# Fitting a nanobody to a Hymenobacter DUF4180 protein

A surface that mixes greasy side chains with charged ones poses a problem for a binder. Covering the grease is favorable, but burying a charge costs energy unless something replaces the water around it. This site on a DUF4180 domain-containing protein from Hymenobacter had both: a hydrophobic helical patch, bordered by loops carrying aspartates and arginines.

Target sequence: MSLLILLDEPHLTISYDSRNQWLYTDWVGNQNLRTLQLGCEQIILHLQAEHCRKILNDNTRLSSVHAQARSWVEEGFLKQLAAAGLEYMAWVYSLDFDSRFSTDLTLLRNTQTVVVGFNDLVAAYAWLEKCEAH

Starting nanobody (VHH, 120 residues): QVQLVESGGGMVQPGGSLRLSCAASGFPFSDYNMSWVRRAPGKGPEWVSTINRDGSSTSYADSVKGRFTISRDNAKNTLYLQMNSLKPEDTALYYCATILRDPGYLELHWGQGTQVTVSS

Structure prediction before any mutation:
Amino acid sequence: MSLLILLDEPHLTISYDSRNQWLYTDWVGNQNLRTLQLGCEQIILHLQAEHCRKILNDNTRLSSVHAQARSWVEEGFLKQLAAAGLEYMAWVYSLDFDSRFSTDLTLLRNTQTVVVGFNDLVAAYAWLEKCEAH
Amino acid sequence: QVQLVESGGGMVQPGGSLRLSCAASGFPFSDYNMSWVRRAPGKGPEWVSTINRDGSSTSYADSVKGRFTISRDNAKNTLYLQMNSLKPEDTALYYCATILRDPGYLELHWGQGTQVTVSS
């Protein structure tokens, strides 16, 4: 197994990839504000505990996200990740459901954090693997 | 054991067509999204196209939209890429790829690649 399971909930699995030294976050099904906030809090906790600087954020099994939850992600979560020391995040969208957020990622311009969106988990994985974390 | 075997590459003039195939075995092919990735001379890997499990959704890089069509036949465990209106810039080694995942498991798999050369 290349992953260590850190959280295994119906709506989110968080794993540590010891080979690549990143968190893998696997979102599943429908998310409302509560499930998304709880999941995001756990991601930040484990990012800090494992001293990771990279996240592979997989939304390919995500079914829906309520509008209020999307706003919270765009306004709060990304800034908290940057503050927690995140350097790179590959954000993978679902082909079956438009999970793209419309956030202006320029909010992260003055941080060390780079977030890139992908339509494909393979492309995201390859890009993130090449990122040189400090 | 997972195997991905690409075929159908070759040499073709600009404006020509090729159809690539990828024979998959060793995993439940119909449960996974499949992708084509290419590596041009002097460049790193470039994502080309992805198709979801049942083929109902596809996505393409801007550089190939309107010219390339990804498809799959789950009964035959085969992925396809129809490439039309080929340009010299499409010259590359083409790989099919997937990521297998389960709780506690994430593995990227590539084939050996098939060479596509577009030249006058």
């Amino acid at each position: 197994m290349s992953l260590l399971i850190l959280l295994d909930e119906p709506h989110l699995t968080i794993s540590y990839d010891s080979r690549n030294q990143w968190l893998y976050t696997d979102w599943v099904g429908n998310q409302n504000l509560r499930t998304l906030q709880l999941g995001c809090e756990q991601i930040i906790l484990h990012l800090q505990a494992e001293h990771c600087r990279k996240i592979l954020n997989d939304n390919t099994r995500l079914s829906s996200v309520h509008a209020q939850a999307r706003s919270w992600v765009e306004e709060g979560f990304l800034k908290q990740l940057a503050a927690a020391g995140l350097e790179y995040m590959a954000w993978v969208y679902s082909l079956d459901f438009d999970s793209r957020f419309s956030t202006d990622l320029t909010l992260l311009r003055n941080t060390q954090t780079v977030v890139v969106g992908f339509n494909d988990l393979v492309a995201a994985y390859a890009w993130l693997e090449k990122c040189e974390a400090h | 054991q997972v195997q991905l075997v690409e075929s159908g590459g070759g040499m073709v003039q600009p404006g020509g067509s090729l159809r690539l195939s990828c024979a998959a075995s060793g995993f439940p092919f119909s449960d996974y999204n499949m992708s084509w990735v290419r590596r041009a001379p002097g460049k790193g890997p470039e994502w080309v196209s992805t198709i979801n499990r049942d083929g109902s959704s596809t996505s393409y890089a801007d550089s190939v939209k309107g010219r390339f069509t990804i498809s799959r036949d789950n009964a035959k465990n085969t992925l396809y890429l129809q490439m039309n209106s080929l340009k010299p810039e499409d010259t590359a080694l083409y790989y099919c790829a997937t990521i297998l995942r389960d709780p506690g498991y994430l593995e990227l798999h590539w084939g050996q690649g098939t060479q596509v050369t577009v030249s006058s």

All structures and binding effects described here were computed, not measured. Residues are numbered sequentially along each chain, not by an antibody scheme.

At the start, the nanobody's Ala97, Ile99 and Leu108 in CDR3, along with framework Trp110, gathered around Val122 on the target's helix. Its Ser35 and Thr50 hydrogen-bonded to target Asp120. Each design was built on, and compared with, the best one so far, called the reference.

1. In silico, mutating proline 103 to lysine improved affinity over the starting nanobody. The CDR3 proline had only grazed target Ile5, whereas lysine lay against target Asp8 and formed a salt bridge. A long, positive side chain plausibly suited an acid that proline could not reach. This design became the reference.

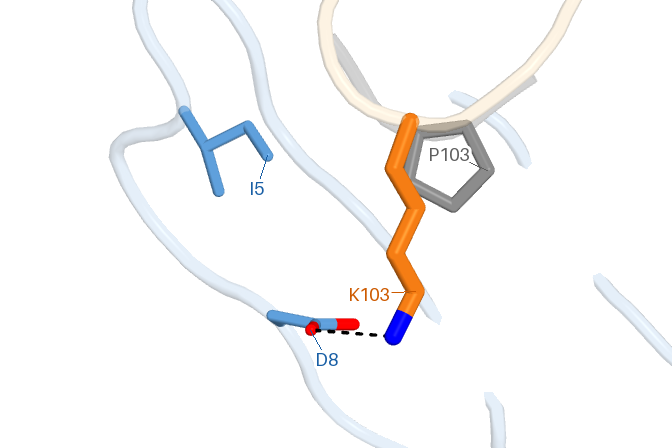
Proline 103 to lysine near target Ile5 and Asp8, with the old side chain gray, the new one orange and target residues blue. Here and below, any dashes link polar atoms that lie close in one sampled model; a bond that most other predictions lack is treated as absent in the text.

2. With isoleucine 99 changed to valine, the nanobody was predicted to bind about as before. Both CDR3 side chains rested on target Leu121, Val122 and Tyr125, so isoleucine's extra carbon appeared dispensable. The reference kept isoleucine.

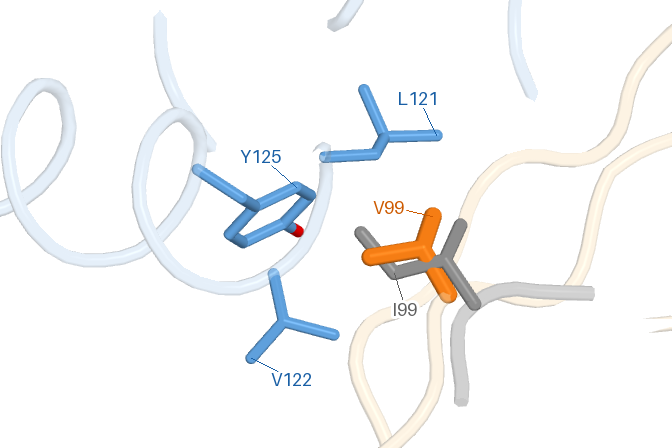
Isoleucine 99 to valine beside target Leu121, Val122 and Tyr125.

3. Glutamate 107 to tyrosine seemed to hurt predicted binding badly. The CDR3 glutamate had touched target Met1 and hydrogen-bonded to its backbone. The mutant could not be placed reliably on the target, so the contacts could not show whether the lost acid or the added ring was responsible. It was dropped.

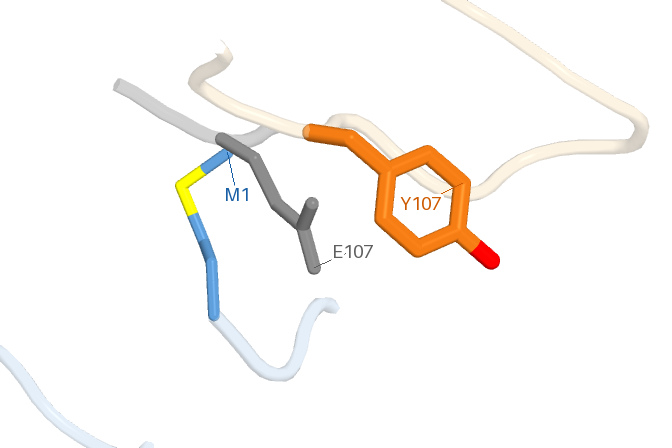
Glutamate 107 to tyrosine, with target Met1.

4. When glycine 104 became isoleucine, computed binding stayed put. This CDR3 position bonded to target Leu3 backbone to backbone, which either residue could do. Elsewhere, nanobody Arg101 gained contact with target Leu121, while nanobody Ser57 lost its bond to the backbone of target Leu95. Glycine was retained.

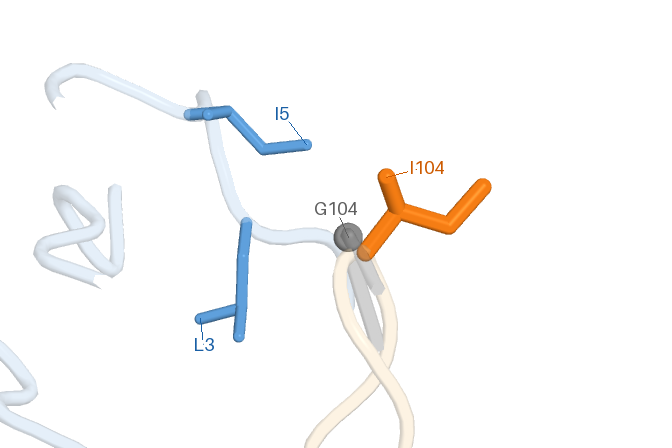
Glycine 104 to isoleucine beside target Leu3 and Ile5.

5. Serine 35 to threonine was a predicted improvement. In CDR1, threonine preserved serine's hydrogen bond to target Asp120 and added packing against Asp120 and Val122. Its extra methyl group probably filled a little space where the acidic loop met the hydrophobic helix, without sacrificing the hydroxyl. Thr35 joined Lys103 in the reference.

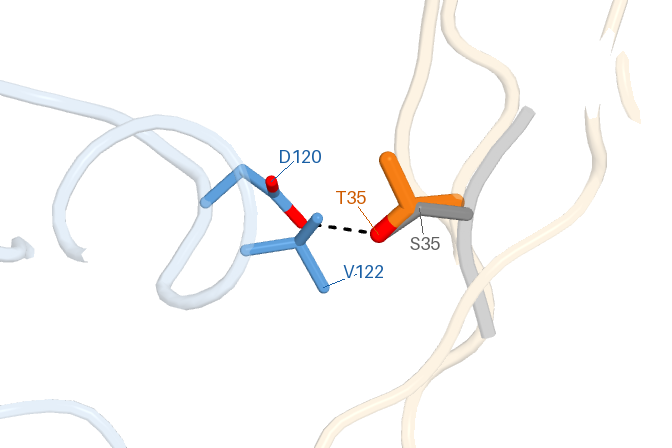
Serine 35 to threonine beside target Asp120 and Val122.

6. As far as modelled binding went, threonine 50 to histidine with lysine 103 to proline was detrimental. In CDR2, histidine still touched target Leu95 and Asp120 but lacked threonine's hydrogen bond to the acid, and proline gave up the salt bridge to target Asp8. Nanobody Trp47 gained a bond to Asp120, while the nanobody's Asn52, Ser57 and Ser59 lost hydrogen bonds. Undoing the helpful lysine probably contributed, but the effects could not be separated. Neither mutation was kept.

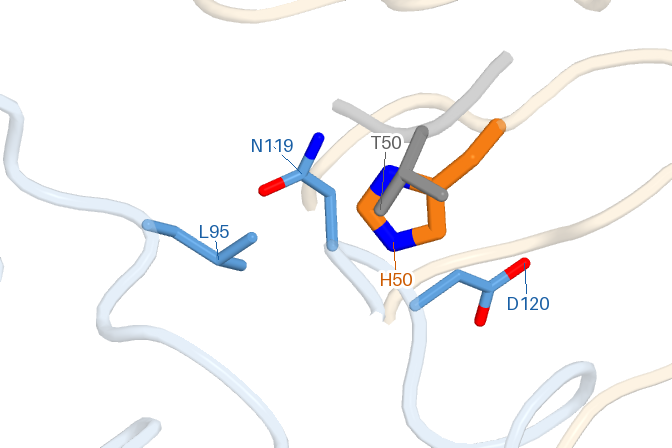
Threonine 50 to histidine near target Leu95, Asn119 and Asp120.

7. In silico, the arginine 101 to lysine design had affinity on par with the reference. Either CDR3 residue paired with target Asp58 and bonded to Thr60, close to the like charge of target Arg61. Lysine also reached target Tyr24 and Asp26, but lost the packing on Arg61, and nanobody Ser57 let go of the target's Leu95 backbone. These changes may have cancelled, and arginine stayed.

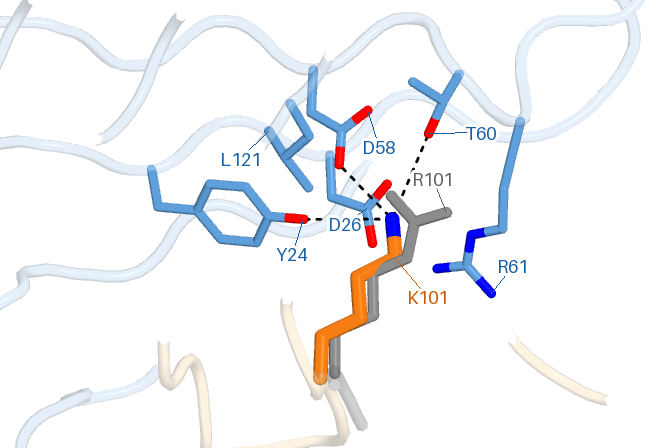
Arginine 101 to lysine among target Tyr24, Asp26, Asp58, Thr60, Arg61 and Leu121.

8. Carrying isoleucine 99 to valine and aspartate 102 to isoleucine, the nanobody was predicted to bind more readily. Val99 still covered target Leu121, Val122 and Tyr125. Further along CDR3, Asp102 had lacked a steady partner, whereas the Ile102 backbone bonded to target Ser2. The nanobody shifted, its Asn33 bonding to target Thr60 and its Arg53 settling against target Arg61 despite their like charges. Its Thr35 and Thr50 lost their bonds to target Asp120, and its Trp47 left target Ala123. Valine's earlier neutrality pointed toward position 102, perhaps through removal of an unpaired charge, but that mutation was never tested alone. Both entered the reference.

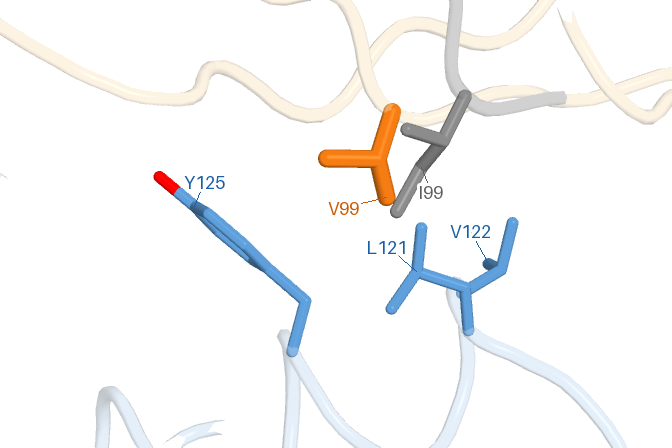
Isoleucine 99 to valine, with target Leu121, Val122 and Tyr125.

9. Threonine 50 to isoleucine with asparagine 52 to glycine seemed to hurt computed binding severely. Thr50 had rested on target Leu95, and isoleucine also pressed against target Asp120, while position 52 only brushed Leu95 either way. Nanobody Asn33, Trp47 and Arg53 lost contacts, although its Thr35 and Arg101 gained polar partners. A greasy group against an acid, or a CDR2 loosened by glycine, could have been the cost. The pair was discarded.

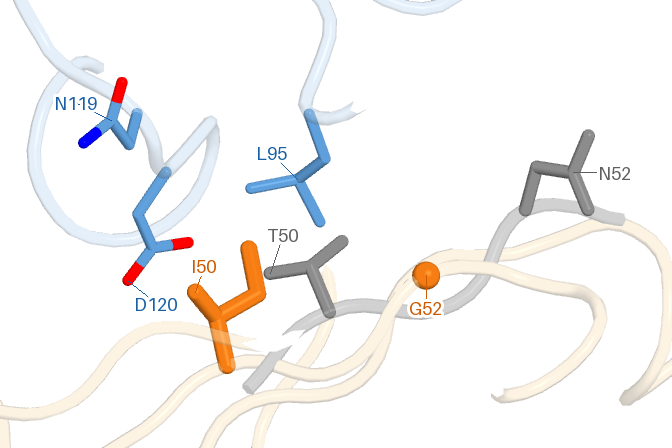
Threonine 50 to isoleucine and asparagine 52 to glycine near target Leu95, Asn119 and Asp120.

10. When threonine 50 alone became histidine, predicted binding went down sharply. Threonine had sat against target Leu95, but the mutant gave no trustworthy arrangement to inspect. Together with designs 6 and 9, this suggested that the position preferred a small, hydroxyl-bearing residue to a bulkier one. Threonine stayed.

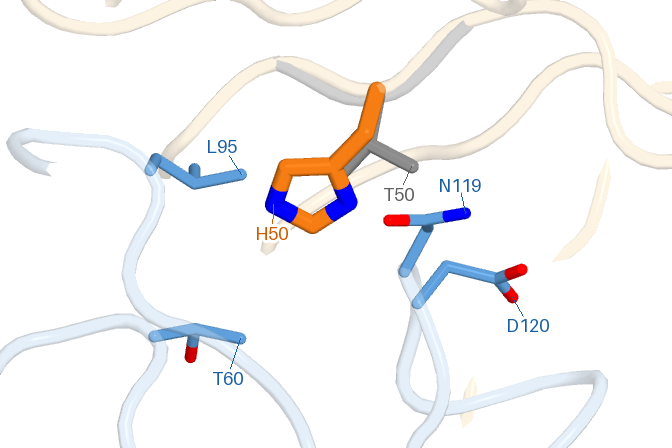
Threonine 50 to histidine, laid onto the reference pose near target Thr60, Leu95, Asn119 and Asp120.

11. Glycine 104 to glutamine with leucine 108 to isoleucine was predicted to be a major setback. The glycine backbone had bonded to target Ser2 and Ser18, whereas glutamine's bonded to target Leu3. Position 108 kept its contact with target Val122 and Tyr125. Nanobody Asn33 and Arg53 lost their partners and the bonds to target Asp120 returned, resembling the arrangement before design 8. Glycine may have mattered more in the shifted pose than in design 4, though neither mutation was isolated. Both were dropped.

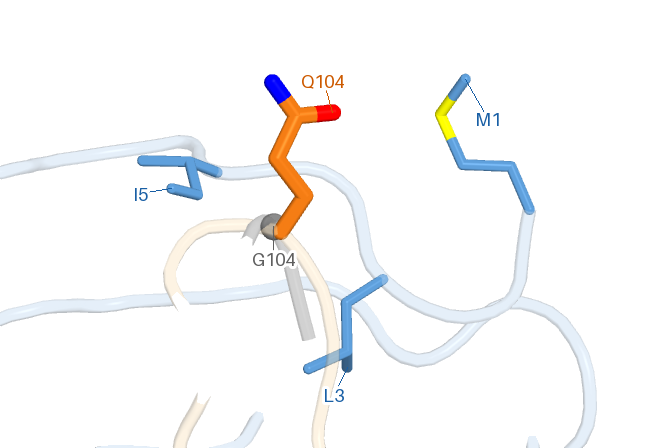
Glycine 104 to glutamine near target Met1, Leu3 and Ile5, with the reference laid onto the new pose.

12. For modelled binding, asparagine 52 to phenylalanine with tyrosine 105 to tryptophan was strongly detrimental. Phenylalanine leaned on target Leu95, which asparagine had hardly reached, and position 105 in CDR3 traded target Arg19 for Ser2 and Leu3. The nanobody moved, regaining bonds to target Asp120 but losing the bond from its Asn33 to Thr60 and the contact of its Thr50 with Leu95. Either larger side chain might have displaced it. The reference stood.

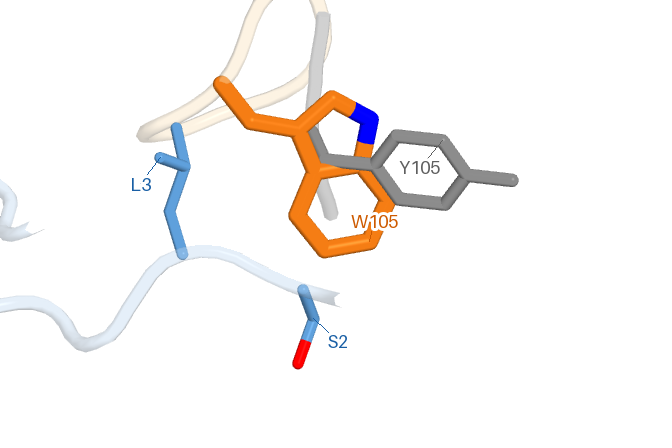
Tyrosine 105 to tryptophan near target Ser2 and Leu3, with the reference laid onto the new pose.

13. Threonine 98 to alanine left in silico affinity far below the reference. This threonine, at the base of CDR3, had only skimmed target Val122, and the mutant had no dependable pose. Contacts did not explain the loss, though the side chain may have supported the loop's shape. Threonine was kept.

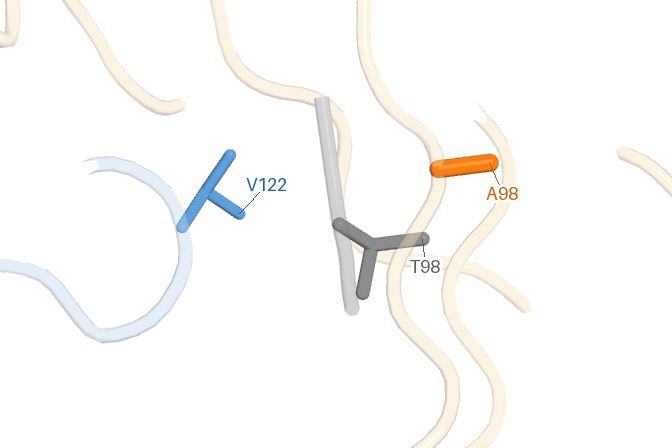
Threonine 98 to alanine, with target Val122.

14. With arginine 101 changed to lysine, now in the shifted reference, the nanobody was expected to bind as before. Arginine had touched target Met1 and bonded through its backbone to Ser2, while lysine lay against target Leu3. Nanobody Gly104 lost its bond to Ser2, and nanobody Leu106 its contact with Leu3. Either long, positive residue again appeared acceptable, and arginine remained.

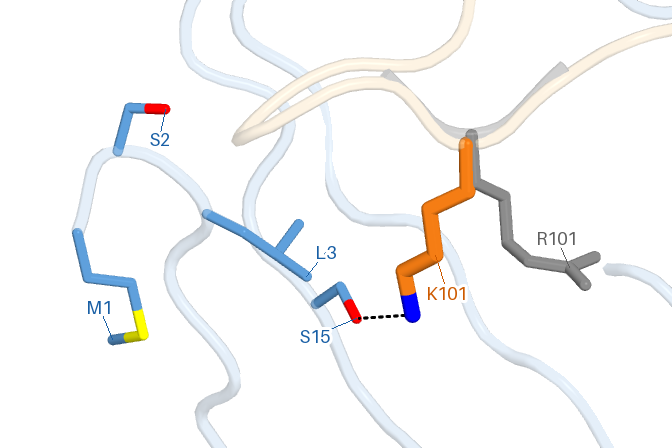
Arginine 101 to lysine near target Met1, Ser2, Leu3 and Ser15.

15. Lysine 103 to valine with leucine 108 to tryptophan seemed to hurt predicted binding greatly. Lysine had touched target Ser2 and bonded to it through its own backbone, and leucine had covered target Val122 and Tyr125. No convincing complex emerged for the mutant. Tryptophan may have crowded the helix, or branched valine may have reshaped CDR3. Neither was carried forward.

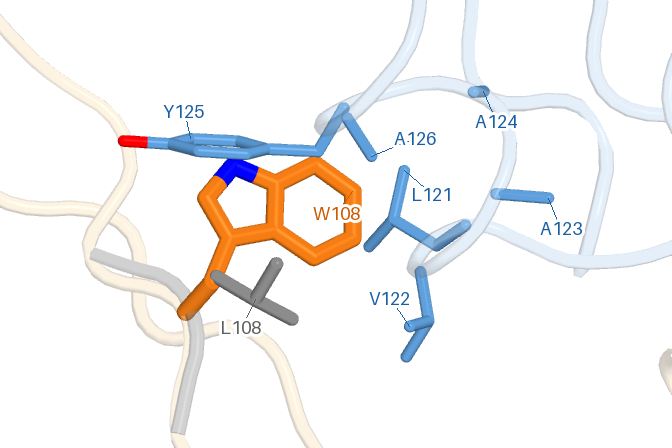
Leucine 108 to tryptophan, laid onto the reference pose beside target Leu121 through Ala126.

16. When tyrosine 105 became lysine, computed binding went down. The ring had lain against target Arg19, while lysine made only glancing contact with target Ser2 and Leu3. Bonds to target Ser18, Thr60 and Asp96 disappeared as those to Leu3 and Asp120 returned. An aromatic ring can stack on arginine, whereas lysine would tend to repel it, a plausible reason for the decline. Tyrosine stayed.

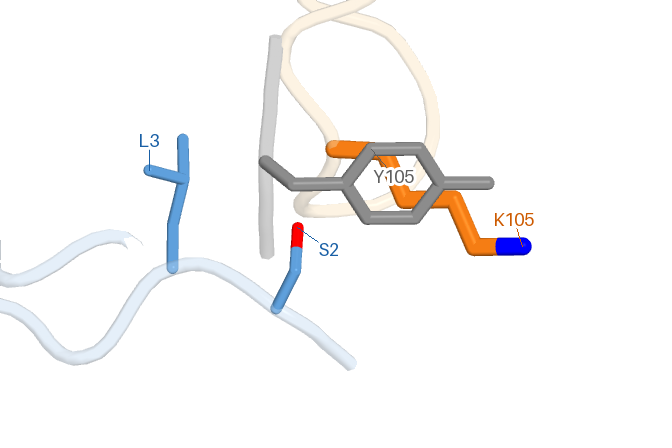
Tyrosine 105 to lysine near target Ser2 and Leu3, with the reference laid onto the new pose.

The best overall was design 8, predicted to bind far better than the start, with moderate confidence in its modelled interface. It carried serine 35 to threonine, isoleucine 99 to valine, aspartate 102 to isoleucine and proline 103 to lysine.

Final sequence: QVQLVESGGGMVQPGGSLRLSCAASGFPFSDYNMTWVRRAPGKGPEWVSTINRDGSSTSYADSVKGRFTISRDNAKNTLYLQMNSLKPEDTALYYCATVLRIKGYLELHWGQGTQVTVSS

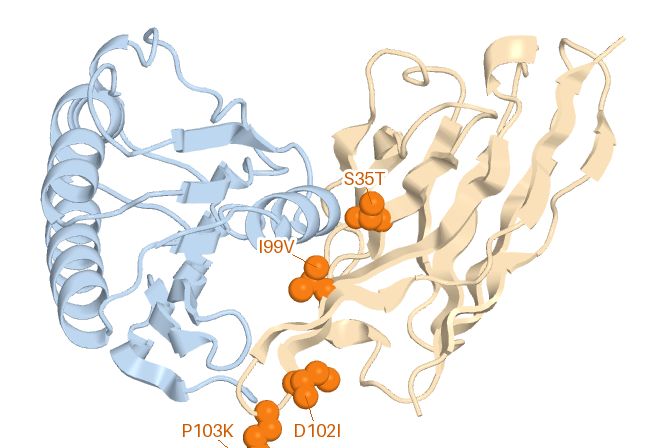
The final complex, with the target pale blue, the nanobody pale orange and side chains that differ from the start as orange spheres.

Against this target, the predictions favored a hydrophobic cover for the helical Leu121, Val122 and Tyr125, supplied by nanobody Ala97, valine or isoleucine at 99, Leu106, Leu108 and Trp110. Around target Asp120 and Leu95, they favored compact threonines at nanobody positions 35 and 50, with nanobody Asn33 and Ser57 bonding to target Thr60 and Asp96. Hydrogen bonds to Asp120 were not enough in themselves, since several poorer designs regained them.

In CDR3, the favored design gripped the target's Ser2 and its Asp17 to Asn20 stretch largely through backbone bonds. It had a long, positive residue at 101, isoleucine at 102, lysine at 103, glycine at 104 and a tyrosine at 105 against target Arg19. The predictions argued against histidine at 50, alanine at 98, lysine at 105 and tyrosine at 107. Large aromatics at 52 and 108 and tryptophan at 105 also looked risky, although they appeared only in paired mutations.